A tyrosine at the tip of a helix, just beyond a beta strand, marked the binding site on this bacterial serine peptidase of the prolyl oligopeptidase family. All structures here were modeled, so every effect on binding is a prediction, not a measurement.

Target: MNHEATTDRIGAVGFCYGGGVVNHLAVRLPNLGAGVPFYGSAPPLEGVPAIQAPLMIQYAALDERVNAGWPAYKEALDAAGKNYTMHMYEGANHGFHNDTTPRFDEEAAKLAQDRTIAFFNEHLRG

Starting minibinder: QFKNEPIPVSAIKFESKEELDRLGLNKVERERRPKARYFTEDELIEYLEELSKKGENYYIIFIQ

Folding the sequences together gives this model.
């Protein structure tokens, strides 16, 4: 069994607009090693079956506009049997990771960062 | 795909998995990243496909 396409050494992490880009990359680049979108828009759902990368999808609980897209995205991921996890950060706002804004949530940001590092260590192969 | 909006991307090379533990998402680490390059979606796909062919390095791309 050849592993070169499924063990690529590229991880993508993105925030807000960049989170949406990570979702799109997962659809367009099936050999992506792993993806971690933060509070990003869902990709075109008809493209979800093409996703092969493991995803760790991070949402801020207070981000109603972005979170509204999750139920349909989850349904598409589940229907296609994709490898994903999702974390909802209770009490956190959109942008909670960014320590330059009033929305920064130190505990949520630390947890999300630790999870992101562990996720990349688990899924990126050498 | 028809959108031409530029995508700001910073790619960070790591020599080994042990270096991934230094991945920081805080302000200090953000300010130390290479200045973002701007890509269309198609250009970004091509760039990442070329990166995936490179040897034993790890890359984390940050998409603002």
């Amino acid at each position: 069994m050849n592993h070169e396409a499924t063990t690529d050494r590229i991880g993508a992490v993105g925030f807000c607009y960049g989170g949406g880009v990570v979702n799109h990359l997962a659809v367009r680049l099936p050999n992506l090693g792993a993806g971690v979108p933060f509070y990003g828009s869902a990709p075109p759902l008809e493209g979800v079956p093409a996703i092969q990368a493991p995803l760790m999808i991070q949402y801020a609980a207070l981000d109603e506009r972005v979170n509204a897209g999750w139920p349909a995205y989850k349904e598409a991921l589940d229907a296609a049997g994709k490898n994903y996890t999702m974390h909802m950060y209770e009490g956190a706002n959109h942008g909670f990771h960014n320590d330059t804004t009033p929305r920064f949530d130190e505990e949520a940001a630390k947890l999300a960062q630790d999870r992101t590092i562990a996720f990349f260590n688990e899924h990126l192969r050498g | 795909q028809f959108k031409n909006e530029p995508i700001p991307v910073s790619a960070i090379k790591f020599e080994s998995k042990e270096e991934l533990d230094r991945l920081g998402l805080n302000k200090v680490e953000r300010e130390r990243r290479p200045k973002a390059r701007y890509f269309t979606e198609d250009e970004l796909i091509e760039y990442l496909e070329e990166l995936s062919k490179k040897g034993e390095n790890y890359y984390i791309i940050f998409i603002q």

## Variant 1: S10I+I63P

S10I+I63P was predicted to stabilize the complex greatly and became the working design. Binder Ile63 had formed backbone hydrogen bonds with target Val13 and Phe15. Proline, which lacks an amide hydrogen, only grazed Phe15, and in a shifted pose binder Phe62 took over the pairing. This new strand register may explain the gain, although S10I, with no lasting target contact, was not tested separately.

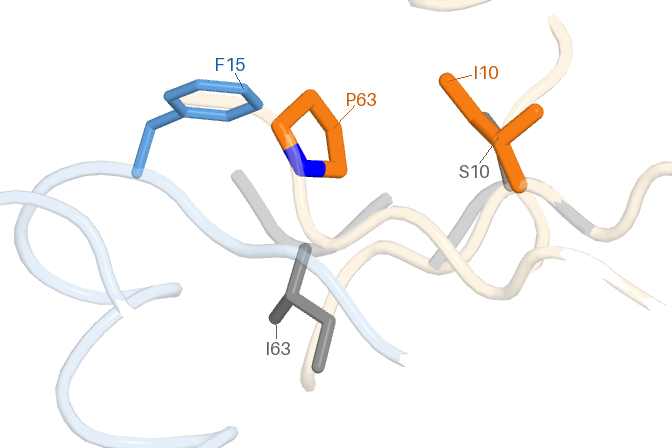
I63P and S10I near target Phe15, with the old binder overlaid on the new pose, old side chains gray, new ones orange and target residues blue. In every panel, a dashed line is a polar contact in that particular model; only those that persist from model to model count as bonds in the text.

## Variant 2: I61V+F62Y

The calculation disfavored I61V+F62Y, and it was dropped. Binder Val61 still lay against target Val13, while Tyr62 kept the backbone pairing but lost target Val22 and Leu25. A hydroxyl may be unwelcome in this nonpolar patch, though the smaller valine could also have contributed.

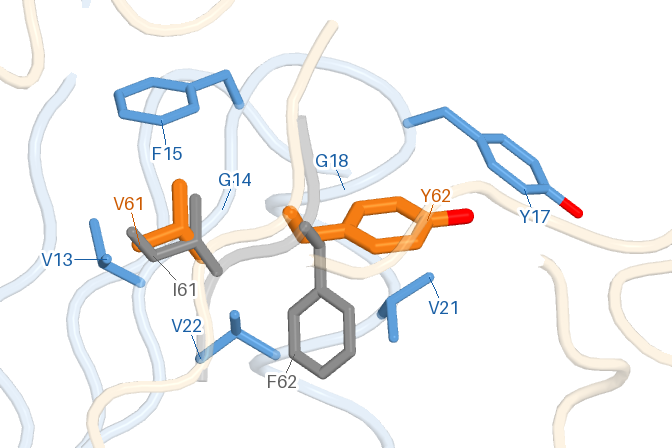
F62Y and I61V with target Val13, Gly14, Phe15, Gly18, Val21 and Val22.

## Variant 3: E41Q+E49D

E41Q+E49D was expected to reduce affinity and was set aside. Neutral Gln41 could not keep the binder's Glu41 salt bridge to target Arg28, and Asp49 lost a faint contact with target Leu29. Removing negative charge near the arginine seemed the likelier cost.

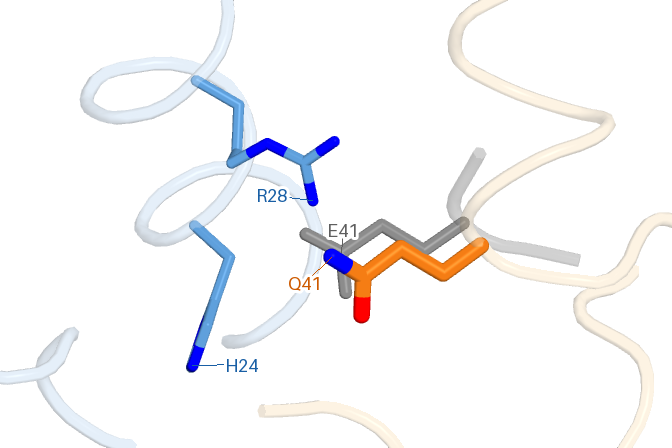
E41Q beside target His24 and Arg28.

## Variant 4: L20M+Q64F

L20M+Q64F was predicted to be damaging, so the working design stood. Binder Met20 sat closer against target Ile117, but Phe64 gave up the contacts Gln64 had made with target Cys16 and Asn98. Those loops may suit a polar amide better than a bulky ring.

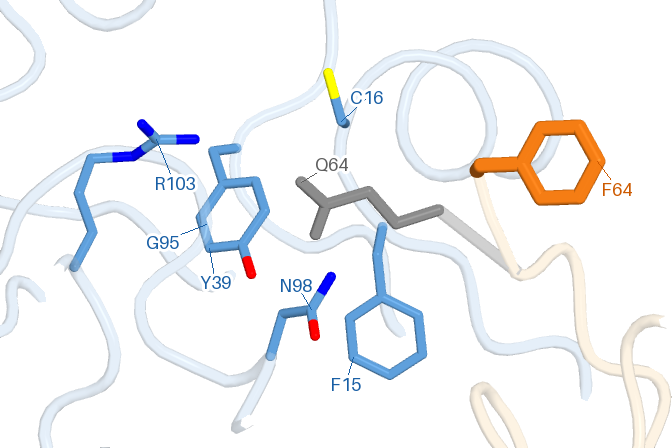
Q64F among target Phe15, Cys16, Tyr39 and Asn98.

## Variant 5: F62L

F62L was predicted to be tolerated, without a gain, and was not kept. Binder Leu62 preserved the backbone pairing and still touched target Gly18 and Val21, though no longer Gly14, Val22 or Leu25. A smaller hydrophobic side chain apparently sufficed.

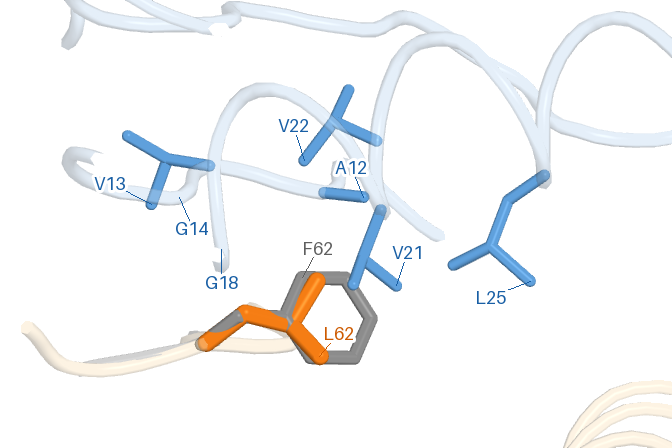
F62L facing target Gly14, Gly18, Val21, Val22 and Leu25.

## Variant 6: I7L+N57Y

I7L+N57Y was predicted to destabilize the complex and was discarded. Binder Leu7 met target Val21 as isoleucine had. Tyr57 rested against target Arg9, Leu124 and Arg125 but lost asparagine's hydrogen bond to the Arg125 backbone, and binder Phe2 slipped off target Tyr17. Either mutation could have been responsible.

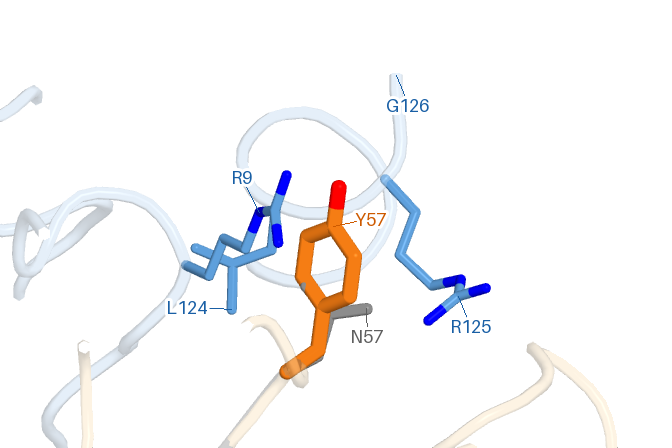
N57Y with target Arg9, Leu124, Arg125 and Gly126.

## Variant 7: R30A+E41G

With R30A+E41G, affinity was expected to fall, and neither mutation was retained. The binder lost the salt bridges from Arg30 to target Asp99 and from Glu41 to target Arg28. Glycine also tends to loosen helices, and this variant could not separate these effects.

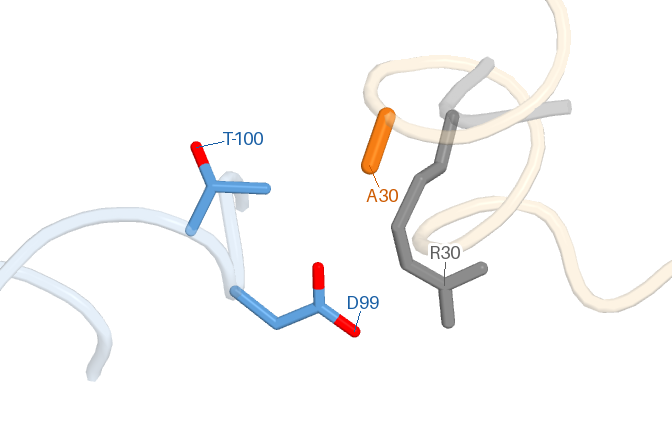
R30A opposite target Asp99 and Thr100.

## Variant 8: Y59L

The calculation favored Y59L, which joined the working design. Binder Tyr59 had leaned on target Phe120 and Leu124, whereas leucine contacted Gly11, Val13 and Phe120. A compact, nonpolar side chain probably fitted better between the target's strand and helix.

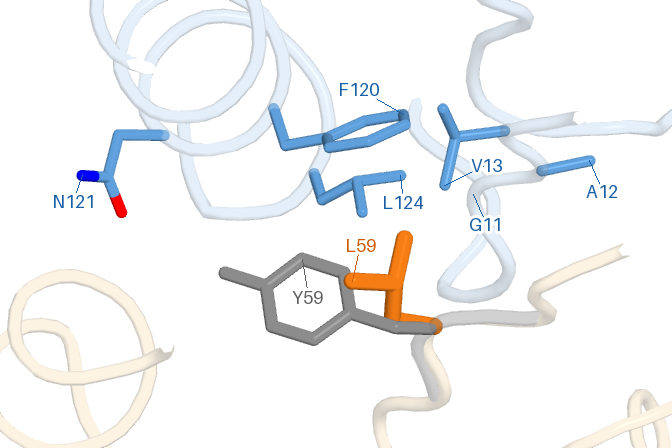
Y59L among target Gly11, Val13, Phe120 and Leu124.

## Variant 9: L20M+E49D

L20M+E49D was predicted to be harmless but no better, and was left out. Binder Met20 added target Ile117 to its contacts with Phe120 and Asn121, while Asp49 lost touch with target Leu29. This suggested that Q64F and E41Q had caused the earlier setbacks involving these mutations.

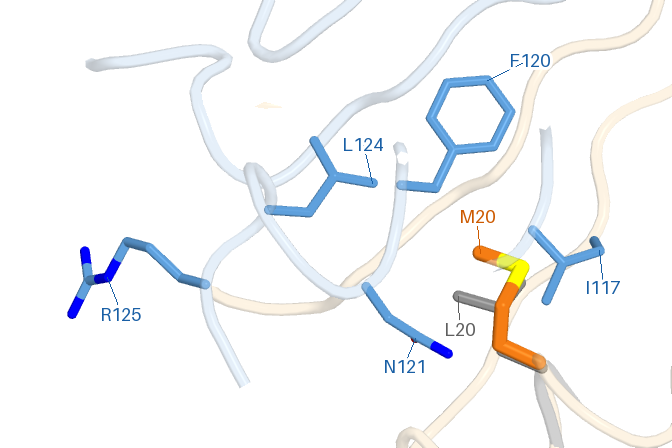
L20M beside target Ile117, Phe120 and Asn121.

## Variant 10: R30Y

R30Y left predicted affinity about unchanged and was not adopted. Binder Arg30 had formed a salt bridge with target Asp99 and touched Thr100, while tyrosine found no lasting partner. The bridge therefore looked dispensable, pointing to E41G as the more probable liability in variant 7.

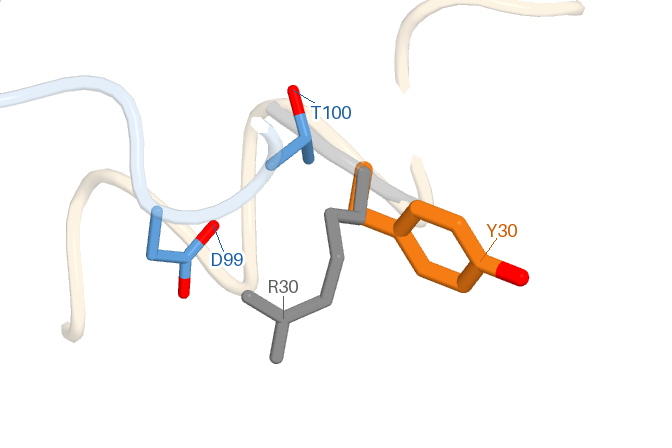
R30Y near target Asp99 and Thr100.

## Variant 11: Q1M

The calculation was indifferent to Q1M, so glutamine stayed. The binder's first residue exchanged a backbone hydrogen bond to target Tyr17 for packing against His24. Chain ends are often mobile, which may be why the exchange mattered little.

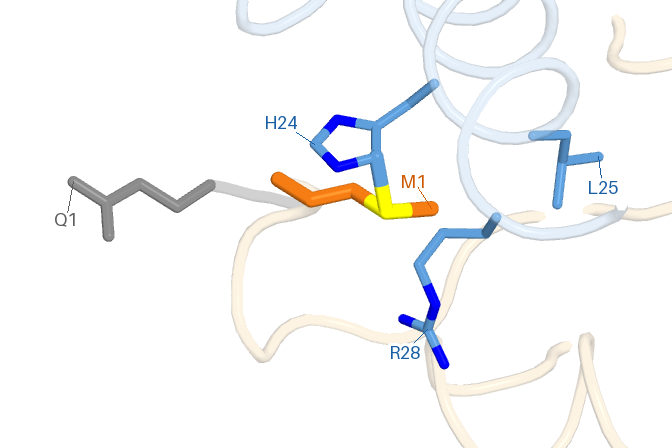
Q1M near target His24, Leu25 and Arg28, with the old binder overlaid on the new pose.

## Variant 12: F14M+E29M

F14M+E29M was predicted to be neutral and was not carried forward. Binder Met14 lost phenylalanine's hold on target Leu124 and Arg125, while Met29 touched target Phe15 as glutamate had. Binder Asp21 also lost its hydrogen bond to target Asn121. These losses were presumably minor or offset.

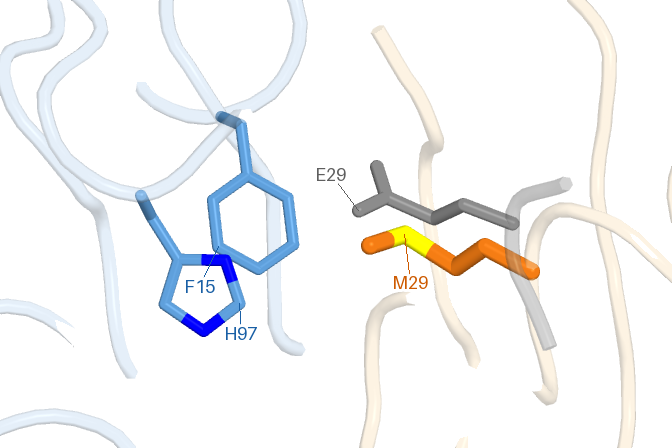
E29M beside target Phe15 and His97.

## Variant 13: E41D+S52N

E41D+S52N was expected neither to enhance nor to reduce affinity, and the working design stood. Binder Asp41 lost the salt bridge to target Arg28, while Asn52 settled against target Ile10 and hydrogen-bonded to Asn31. The new contacts may have compensated, or keeping a negative charge near Arg28 may have been enough.

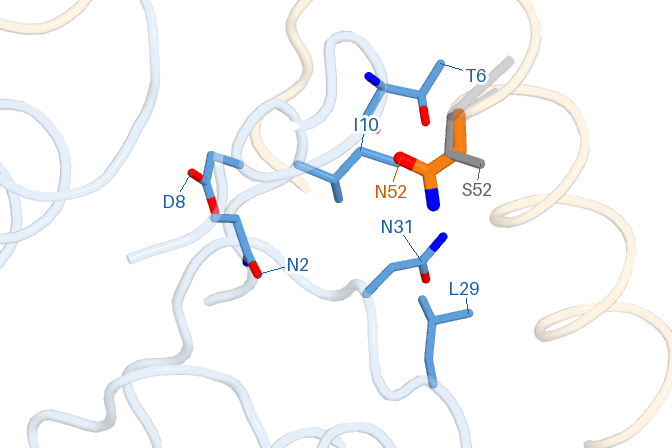
S52N with target Ile10, Leu29 and Asn31.

## Variant 14: E29V+E56K

E29V+E56K was predicted to be advantageous, and both mutations entered the working design. Binder Val29 no longer touched target Phe15, and Lys56 merely brushed target Arg9, as glutamate had. Target His97 gained packing from binder Leu25 but lost a hydrogen bond from binder Asn26. These contacts did not clearly explain the gain.

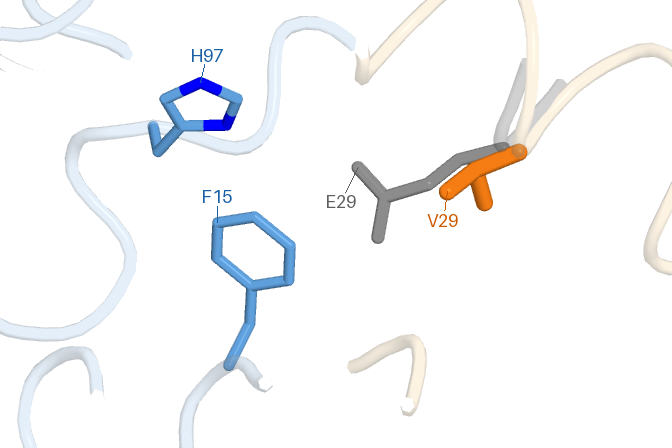
E29V near target Phe15 and His97.

## Variant 15: F2Y+F62Y

The calculation strongly disfavored F2Y+F62Y, and it was rejected. Binder Tyr2 still lay against target Tyr17 but lost its backbone hydrogen bond to it. Tyr62 kept all of phenylalanine's contacts, so lost packing was an unlikely cause. Burying a hydroxyl without a partner would fit both F62Y variants, although neither isolated that mutation.

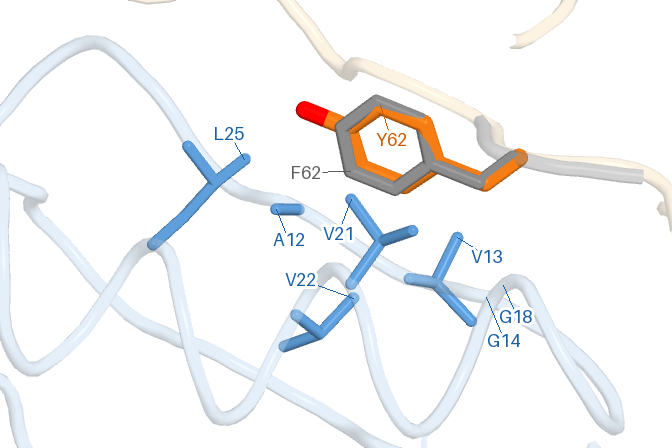
F62Y among target Ala12, Gly14, Gly18, Val21, Val22 and Leu25.

## Variant 16: F14Q+L23A

F14Q+L23A was predicted to destabilize the complex and went no further. Binder Gln14 left target Leu124 and Arg125, and Ala23 lost a backbone hydrogen bond to target Gln113. Binder Leu20 and Asp21 also disengaged from that helix. Since Met14 had shed the same contacts as Gln14 without a net penalty, L23A or glutamine's polarity seemed more suspect.

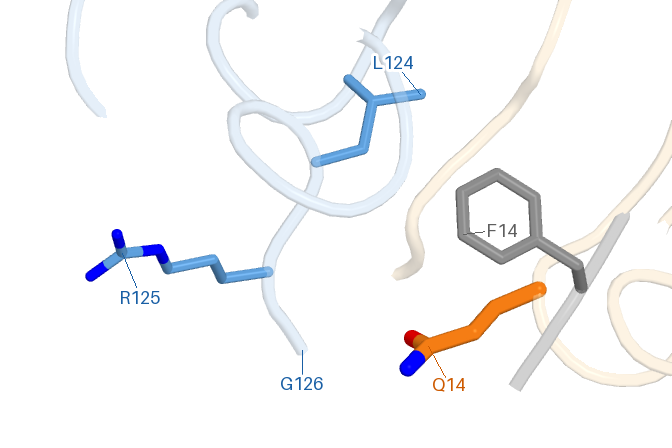
F14Q beside target Leu124, Arg125 and Gly126.

## Variant 17: F14Y+L20M

F14Y+L20M was predicted to be tolerated but offered no advantage, and was not kept. Binder Tyr14 traded packing against target Leu124 and Arg125 for a hydrogen bond to the Arg125 backbone, and Met20 again reached target Ile117. This helix face appeared to accept several large side chains.

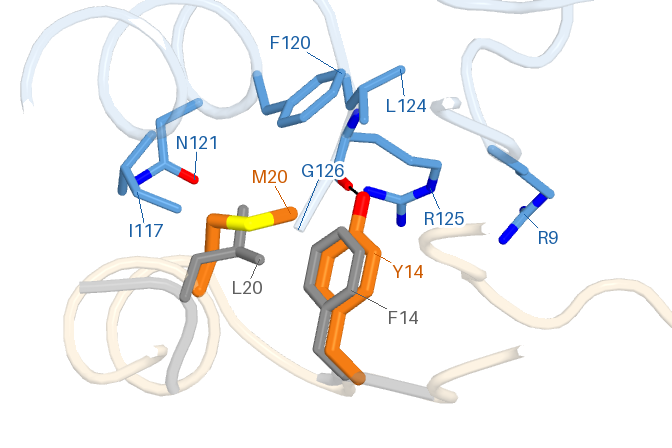
L20M and F14Y along target Ile117, Phe120, Asn121, Leu124 and Arg125.

## What the predictions favored

The best design was variant 14, carrying S10I+E29V+E56K+Y59L+I63P, and it was predicted to bind far better than the start.

Final design: QFKNEPIPVIAIKFESKEELDRLGLNKVVRERRPKARYFTEDELIEYLEELSKKGKNYLIIFPQ

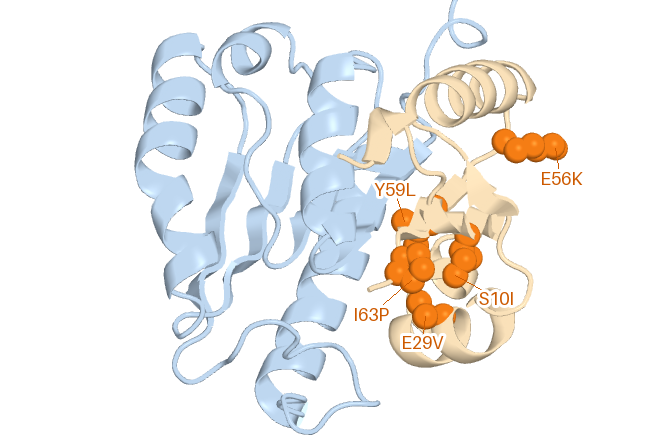
The whole final complex, with the target pale blue, the binder pale orange and side chains that differ from the start as orange spheres.

Above all, the predictions favored a binder strand pairing through Tyr58, Ile60 and Phe62 with the target backbone from Arg9 to Phe15, followed by Pro63. They preferred leucine to tyrosine at binder position 59, facing target Val13 and Phe120, and accepted phenylalanine or leucine at 62, facing target Gly18 and Val21.

Around this core, the favored design placed hydrophobic Phe2 and Ile7 against target Tyr17 and Val21, Leu44 and Leu48 against target Leu25, and Leu20 against target Phe120, where methionine also served. An acidic residue at binder position 41, near target Arg28, appeared useful, whereas binder Gln1 and Arg30 were replaceable.

On the evidence of paired mutations only, the calculations argued against tyrosine at binder positions 2, 57 and especially 62, phenylalanine at 64, an uncharged residue at 41, and glutamine at 14 combined with alanine at 23.